Questions on a Minibinder for the Ribosomal Protein uS8

The target is the small ribosomal subunit protein uS8 from Candidatus Berkelbacteria; the sequence shown may be one domain of it.

Target sequence: MVNDPIANLLNNLRNGYASRKIEIDIKKSRLLLNLLKVFKKYKYIEDFKLNENKKSISITLAYNEQDGAIHSVKQISKPSRRVYVNASKIPYPKNGRGIIIITTPEGLMAHYEAKKKHIGGELICEVE

Starting minibinder, the first parent sequence: SSEEKVEANEKEYLKMVKGQVKHYKRKGFSREEMIEFVKIFYMDKGLSEELAERYARRAVERFA

The two are predicted to dock like this:
């Protein structure tokens, strides 16, 4: 039994892109809405919207010349093991491509913003 | 100094920055957005914000 909405989102994104889907649906949560804002900002998804029932979110996947916008995604913090860093220890993505998403006292953001603001937090996932 | 270290690793850093610029250009980011991303890379290597911006603008001009 897995109670990990982040892992479920990442799996749905991975499977959706692998199946070349245009749109996927997930169960709403405030955490996932905030995470999707970052994914959209960095063009890993095209868009998302809260459905009329307000209990689910539709995510429009992004493609560039038939390639999905996400090459890979890796969860860092899990319910059984949280990973926290201060600002000076925020990792930089390997090869410089992609983002690391961090929960900070100022909200969810990419490593770029967290490094610029000199704030640390919990490492959520790496997306390329 | 930090600039001396960046110059000593110039070939390695330029290879990484080239990949970064082409990646974000392909995703449709603007020139100024790409400069900001590369600036953060150079600041992470120890350059001041002002110097990192100069290095970033040069790299984006070259590789975009």
């Amino acid at each position: 039994m897995v109670n990990d909405p982040i892992a479920n989102l990442l799996n749905n994104l991975r499977n959706g892109y692998a199946s070349r889907k245009i749109e996927i649906d997930i169960k709403k949560s405030r955490l996932l809405l905030n995470l999707l804002k970052v994914f959209k900002k960095y063009k890993y998804i095209e868009d998302f919207k809260l459905n009329e029932n307000k209990k689910s979110i539709s995510i429009t996947l992004a493609y560039n010349e038939q390639d999905g916008a996400i090459h890979s995604v890796k969860q860092i913090s899990k319910p059984s093991r949280r990973v926290y860093v201060n600002a000076s220890k925020i990792p930089y993505p390997k090869n410089g491509r992609g983002i690391i998403i961090i929960t900070t006292p100022e909200g969810l953001m990419a490593h770029y913003e967290a490094k610029k603001k000199h704030i640390g937090g919990e490492l959520i996932c790496e997306v390329e | 100094s930090s600039e001396e270290k960046v110059e000593a690793n110039e070939k390695e850093y330029l290879k990484m920055v080239k990949g970064q610029v082409k990646h974000y250009k392909r995703k449709g980011f603007s020139r100024e957005e790409m400069i900001e991303f590369v600036k953060i890379f150079y600041m992470d290597k120890g350059l001041s914000e002002e110097l990192a911006e100069r290095y970033a603008r040069r790299a984006v001009e070259r590789f975009a």

Every structure and every effect described here is computed, and none of it has been checked by a binding measurement.

What does histidine in place of Phe37, on the binder's second helix, do to the design?

Result: The variant is far inferior by the score, so the parent sequence stays as it is; only a superior variant replaces it. In the parent, Phe37 lies against two of the target's tyrosines, Tyr42 and Tyr112. The model gives no reliable placement for the variant, so its new contacts are unknown. Histidine keeps a ring but is smaller and more polar, which probably suits this greasy, aromatic spot less well.

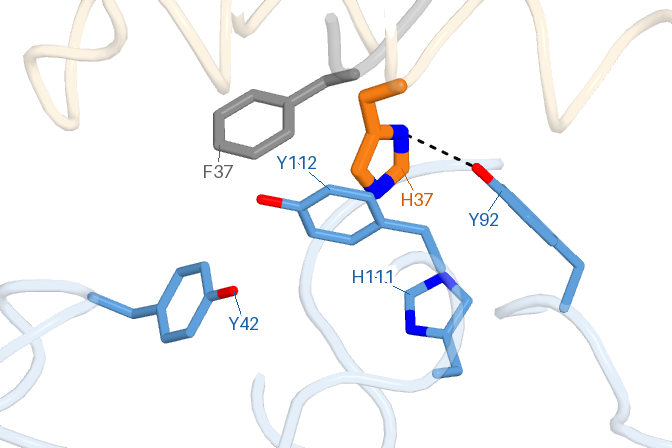
Close-up of histidine in place of Phe37, with the old side chain gray, the new one orange and the target's Tyr42, Tyr92, His111 and Tyr112 blue. In every panel, a dashed line is a polar contact in that particular model; the text counts only contacts that most of the models share.

How does the same position respond to methionine in place of Phe37?

Result: The modelled interaction gets weaker, though the drop is smaller than with histidine. The parent sequence is unchanged. Methionine is nonpolar, like phenylalanine, but has no ring to set against the target's Tyr42 and Tyr112. That loss may be the cause, although the variant's pose is too uncertain to show it.

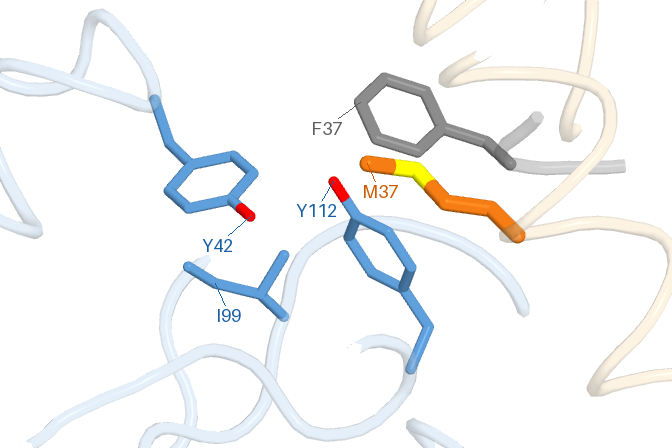
Close-up of methionine in place of Phe37, with the target's Tyr42, Ile99 and Tyr112.

Further along the second helix, what follows from lysine in place of Phe41?

Result: This variant is far inferior by the score and is not carried forward. Phe41 of the parent rests against the target's Tyr92. Lysine swaps an aromatic ring for a flexible, positively charged chain, a likely poor exchange beside a tyrosine ring. No trustworthy pose is available to show where the lysine goes.

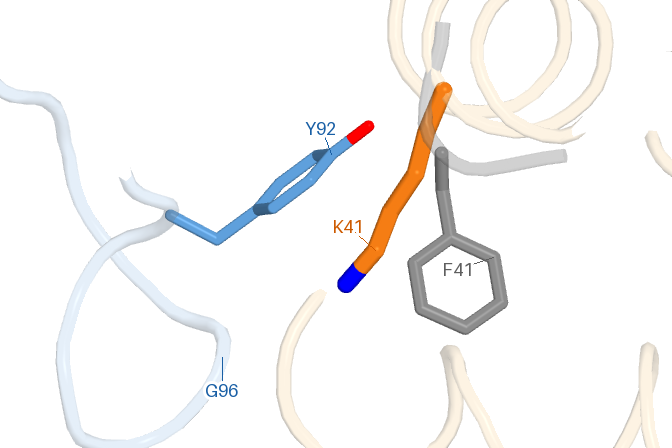
Close-up of lysine in place of Phe41, with the target's Tyr92 and Gly96.

Back at position 37, what is the effect of isoleucine in place of Phe37?

Result: By the score the variant is inferior, and the parent sequence keeps its phenylalanine. Isoleucine is nonpolar but smaller, and it lacks a ring. Together with the histidine and methionine variants, this suggests that the site by the target's Tyr42 and Tyr112 favors a side chain both aromatic and nonpolar. Here too the predicted pose is not dependable enough to list new contacts.

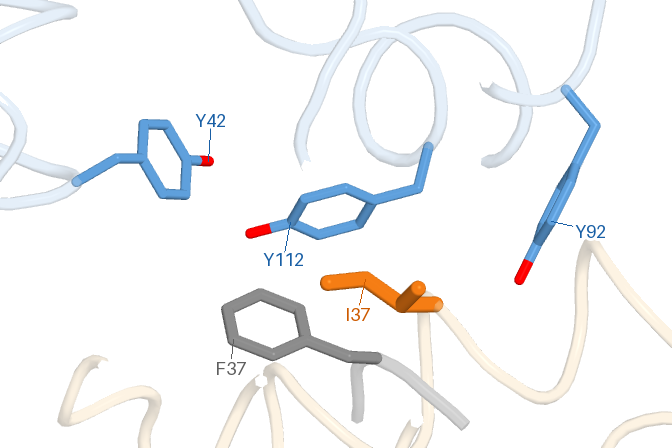
Close-up of isoleucine in place of Phe37, with the target's Tyr42, Tyr92 and Tyr112.

In the loop between the binder's helices, what does tyrosine in place of Phe29 change?

Result: The substitution weakens the modelled interaction, so it is dropped. Phe29 sits against the target's Tyr42 and Lys43. Tyrosine differs only by an added hydroxyl group, so the extra polarity or bulk is presumably unwelcome here. Without a clear pose for the variant, the contacts cannot say which.

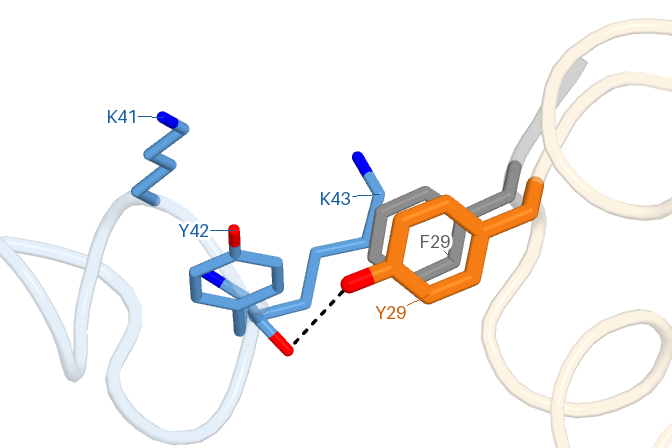
Close-up of tyrosine in place of Phe29, with the target's Lys41, Tyr42 and Lys43.

What does arginine in place of Ile40, on the second helix, do?

Result: The variant is far inferior by the score, and Ile40 stays. In the parent sequence, this isoleucine touches the target's Tyr112, Lys115 and Lys116. Arginine brings a positive charge to a place that already holds two lysines, so repulsion is a reasonable inference. The model does not settle on a pose that would confirm it.

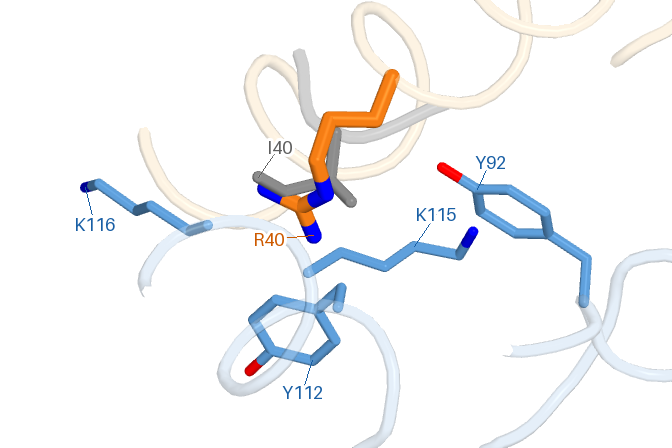
Close-up of arginine in place of Ile40, with the target's Tyr92, Tyr112, Lys115 and Lys116.

On the binder's first helix, what comes of phenylalanine in place of His23?

Result: The variant is superior by the score and becomes the new parent sequence. His23 touches only the target's Arg97, while Phe23 reaches Tyr44, Arg97, Gly98 and Glu128. The larger nonpolar ring probably covers more of the target surface. Other contacts shift too: the binder's Met16 now meets the target's Tyr92, and Asp44 hydrogen-bonds to that tyrosine. In exchange, Gln20 loses its hydrogen bond to Tyr92, Tyr24 loses one to Tyr112, and Ile40 no longer touches Lys115.

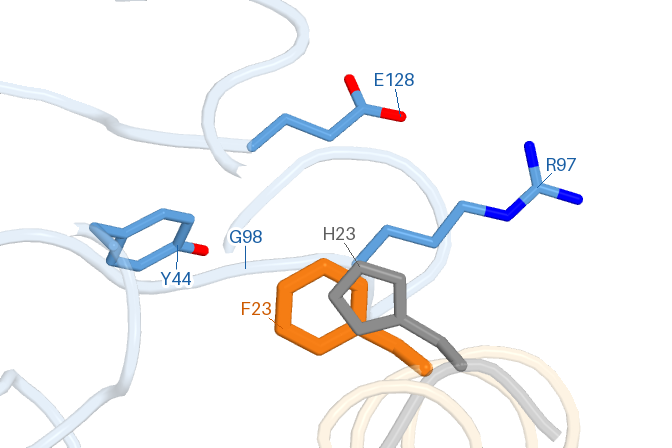
Close-up of phenylalanine in place of His23, with the target's Tyr44, Arg97, Gly98 and Glu128.

One helical turn earlier, what is the effect of methionine in place of Gln20?

Result: The modelled interaction gets much stronger, and Met20 joins Phe23 in the parent sequence. Gln20 lies against the target's Gly96; Met20 keeps that contact and adds Tyr112. A nonpolar side chain likely fits better than a polar amide against this tyrosine. The binder's Tyr24 also gains a contact with the target's Gly98.

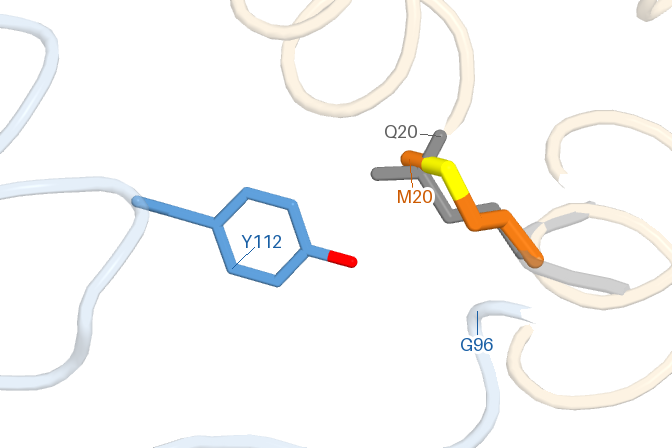
Close-up of methionine in place of Gln20, with the target's Gly96 and Tyr112.

What happens with leucine in place of Phe41?

Result: The variant is inferior by the score, and Phe41 is retained. Leucine still touches the target's Tyr92, so the contact survives in name, but without an aromatic ring. The neighboring Met16 of the binder also loses its contacts with the target's Tyr92, Asn95 and Gly96. The smaller, ringless side chain may support this patch less well.

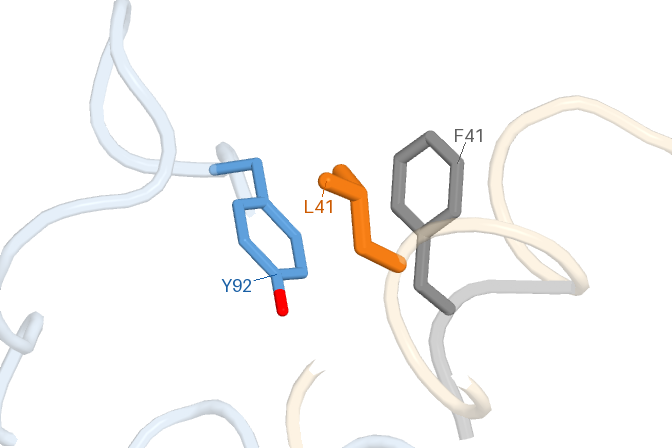
Close-up of leucine in place of Phe41, with the target's Tyr92.

Now that position 23 holds phenylalanine, what does glutamine in place of Phe23 do?

Result: The modelled interaction becomes far weaker, and Phe23 stays. Gln23 forms hydrogen bonds to the target's Tyr44 and to the backbone of Gly98, and it still touches Arg97. It loses the contact with Glu128, and elsewhere Tyr24 no longer touches Gly98 and Asp44 drops its hydrogen bond to Tyr92. New hydrogen bonds evidently do not make up for the lost nonpolar ring in this prediction.

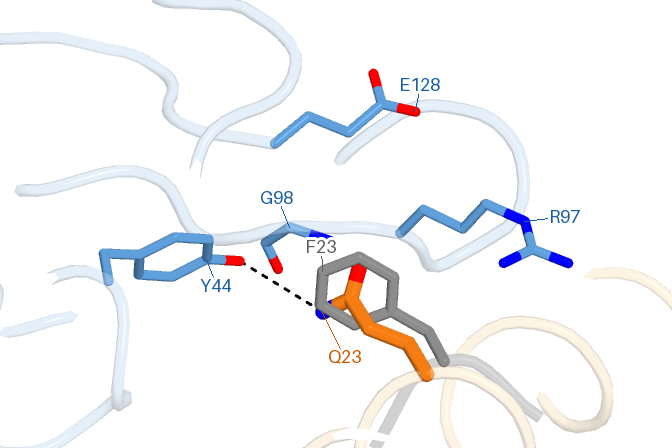
Close-up of glutamine in place of Phe23, with the target's Tyr44, Arg97, Gly98 and Glu128.

How does the design fare with glutamate in place of Phe37?

Result: Far inferior by the score, this variant leaves the parent sequence as it was. Glu37 still touches the target's Tyr112 but loses Tyr42. Several first-helix contacts go as well: Met20 with Tyr112, Phe23 with Glu128, and the Tyr24 hydrogen bond to the backbone of Gly98. A charged side chain is probably a poor substitute for a nonpolar ring between these tyrosines.

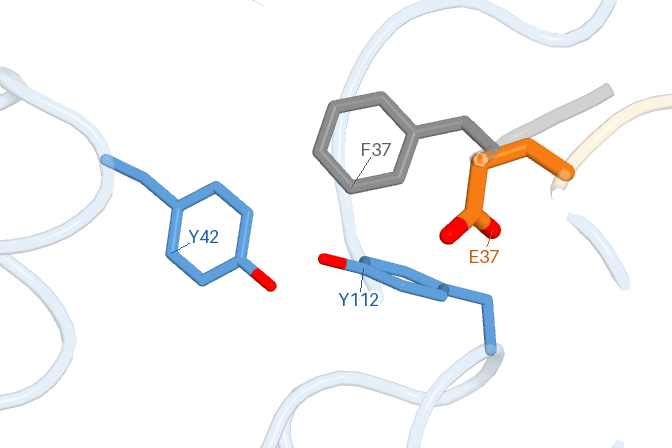
Close-up of glutamate in place of Phe37, with the target's Tyr42 and Tyr112.

Does the contact with Tyr92 tolerate methionine in place of Phe41?

Result: The variant is inferior by the score and goes no further. Met41 does touch the target's Tyr92, as Phe41 does, while the binder's Met16 loses its contact with Gly96. Like leucine, methionine is nonpolar but has no ring, which points to aromatic character as the likely missing feature.

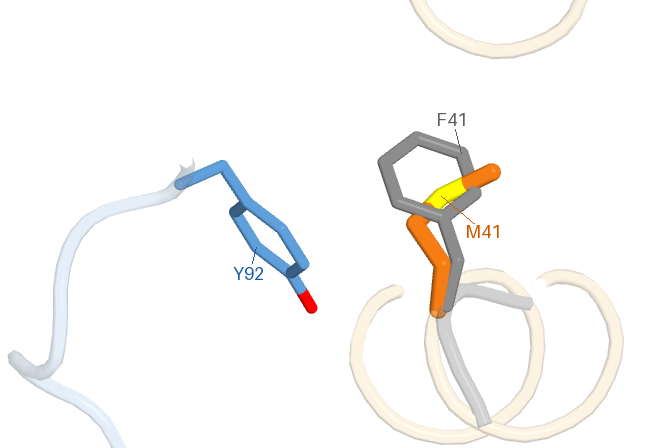
Close-up of methionine in place of Phe41, with the target's Tyr92.

On the first helix, what does asparagine in place of Tyr24 bring?

Result: The variant is superior by the score, so Asn24 enters the parent sequence alongside Phe23 and Met20. The contacts alone would not suggest this. Tyr24 hydrogen-bonds to the target's Tyr112 and to the backbone of Gly98, and also lies against both residues; Asn24 keeps only the hydrogen bond to Tyr112. The listed contacts leave the gain unexplained.

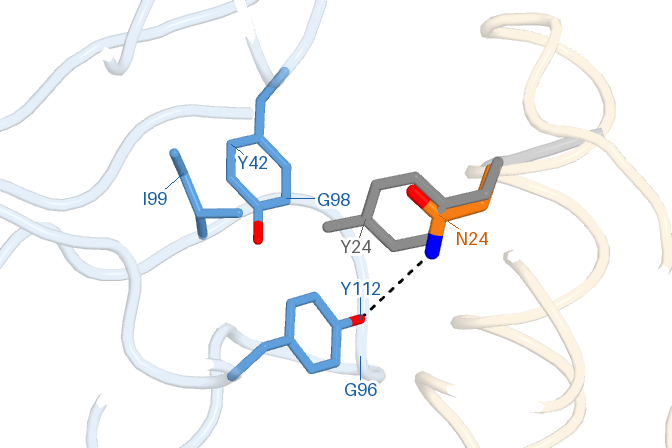
Close-up of asparagine in place of Tyr24, with the target's Tyr42, Gly96, Gly98, Ile99 and Tyr112.

What about tyrosine in place of Phe41?

Result: By the score the variant is about equal to the parent sequence, which therefore keeps Phe41. Tyr41 lies against the target's Tyr92 just as Phe41 does. Since the ring is kept, the added hydroxyl appears to be tolerated here, unlike at position 29.

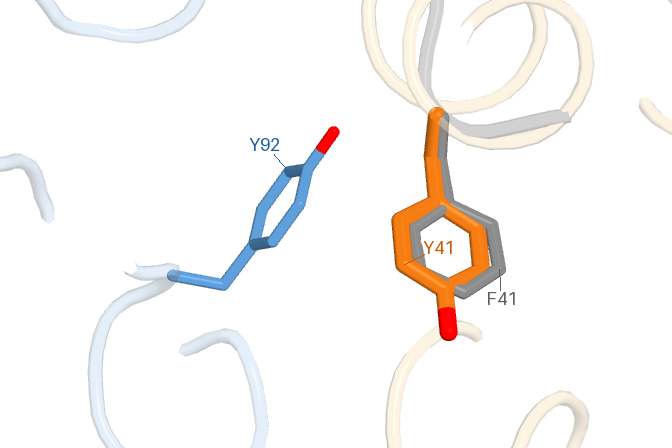
Close-up of tyrosine in place of Phe41, with the target's Tyr92.

Near the end of the second helix, what does asparagine in place of Asp44 do?

Result: The modelled interaction gets far weaker, and Asp44 is kept. In the parent sequence Asp44 forms a salt bridge with the target's Lys115 and a hydrogen bond to Tyr92. Asparagine is almost the same size but carries no charge, so it cannot form that salt bridge, the likeliest reason for the drop. The variant's own pose remains unclear.

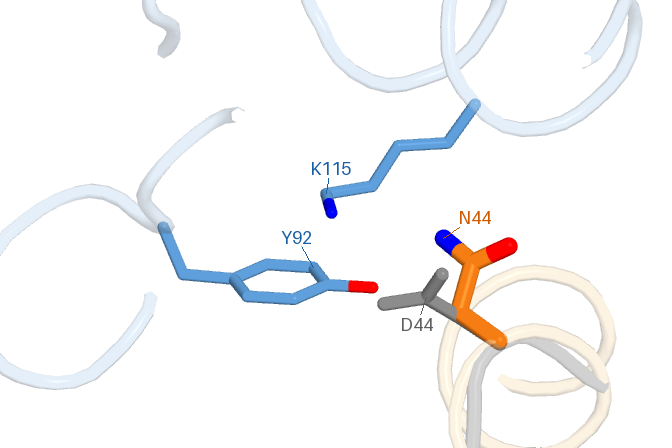
Close-up of asparagine in place of Asp44, the variant laid onto the earlier design's pose, with the target's Tyr92 and Lys115.

If a nonpolar side chain suits position 20, what does phenylalanine in place of Met20 do?

Result: This variant is far inferior by the score, and Met20 remains. Phe20 touches the target's Tyr92 and Gly96 but gives up Tyr112, which Met20 reaches. The rigid ring perhaps fits this spot less well than methionine's slim, flexible chain.

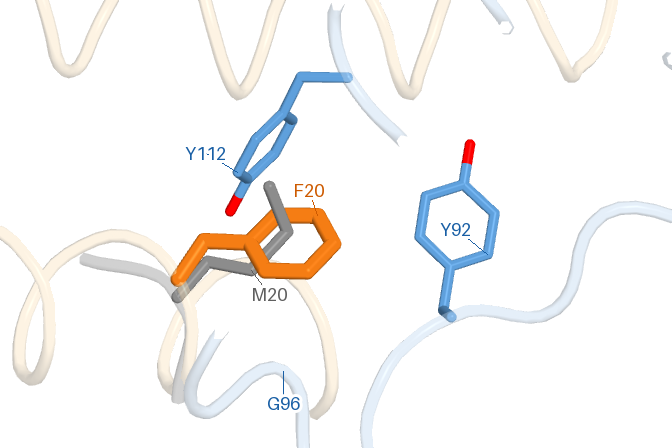
Close-up of phenylalanine in place of Met20, with the target's Tyr92, Gly96 and Tyr112.

In the loop, what follows from proline in place of Gly28?

Result: The variant is far inferior by the score, and the parent sequence keeps Gly28. Pro28 gains a firmer contact with the target's Lys43, where glycine has only a marginal one. Yet the neighboring Lys27 loses its contact with Lys43 and its hydrogen bond to that residue's backbone, and Asn24 loses its hydrogen bond to Tyr112. Proline is much more rigid than glycine and may disturb the loop.

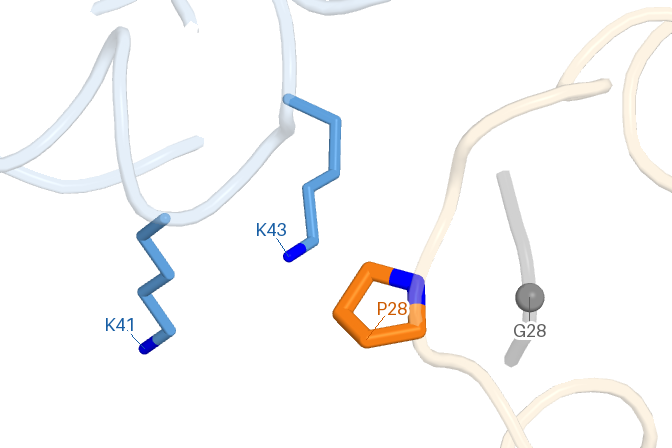
Close-up of proline in place of Gly28, the old binder laid onto the new pose, with the target's Lys41 and Lys43.

The best design overall is therefore the starting minibinder with three substitutions: phenylalanine in place of His23, methionine in place of Gln20 and asparagine in place of Tyr24. By the score it is far superior to the start.

Final minibinder: SSEEKVEANEKEYLKMVKGMVKFNKRKGFSREEMIEFVKIFYMDKGLSEELAERYARRAVERFA

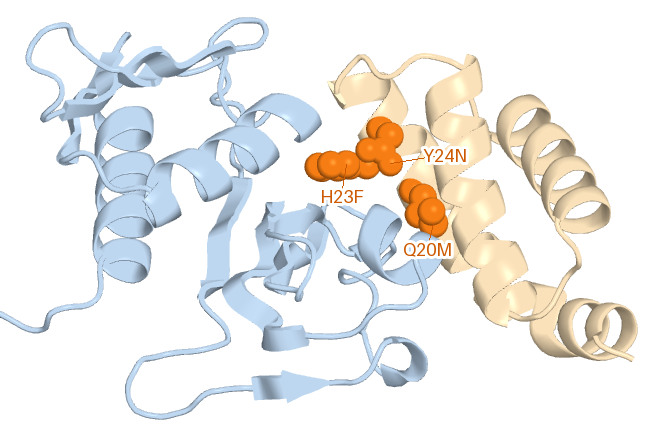
The whole final complex, with the target pale blue, the binder pale orange and the side chains that differ from the start shown as orange spheres.

What does this target want from a binder? The predictions favor nonpolar, mostly aromatic side chains set against its tyrosines. Position 37, facing the target's Tyr42 and Tyr112, favors phenylalanine over every alternative tried: histidine, methionine, isoleucine and glutamate. Position 41, facing Tyr92, favors an aromatic ring; phenylalanine and tyrosine are about equal, leucine and methionine are weaker, and lysine is much weaker. Position 29 favors phenylalanine over tyrosine, the only alternative tried there.

On the first helix, position 23 favors phenylalanine over histidine and glutamine, near Arg97, Gly98 and Glu128 of the target. Position 20 favors methionine over both polar glutamine and bulkier phenylalanine, so being nonpolar is not enough; shape seems to matter too. Position 24 favors asparagine over tyrosine, for reasons the contacts do not reveal.

Charge matters near the target's Lys115 and Lys116. The predictions favor a negative aspartate at position 44 and disfavor an arginine at position 40, where isoleucine does well. Glu36 of the binder forms a salt bridge with Lys116 in the final model, but no variant tests it. The things to avoid are polar or charged replacements for the buried-looking rings, added positive charge beside the lysines, and proline at position 28 of the loop.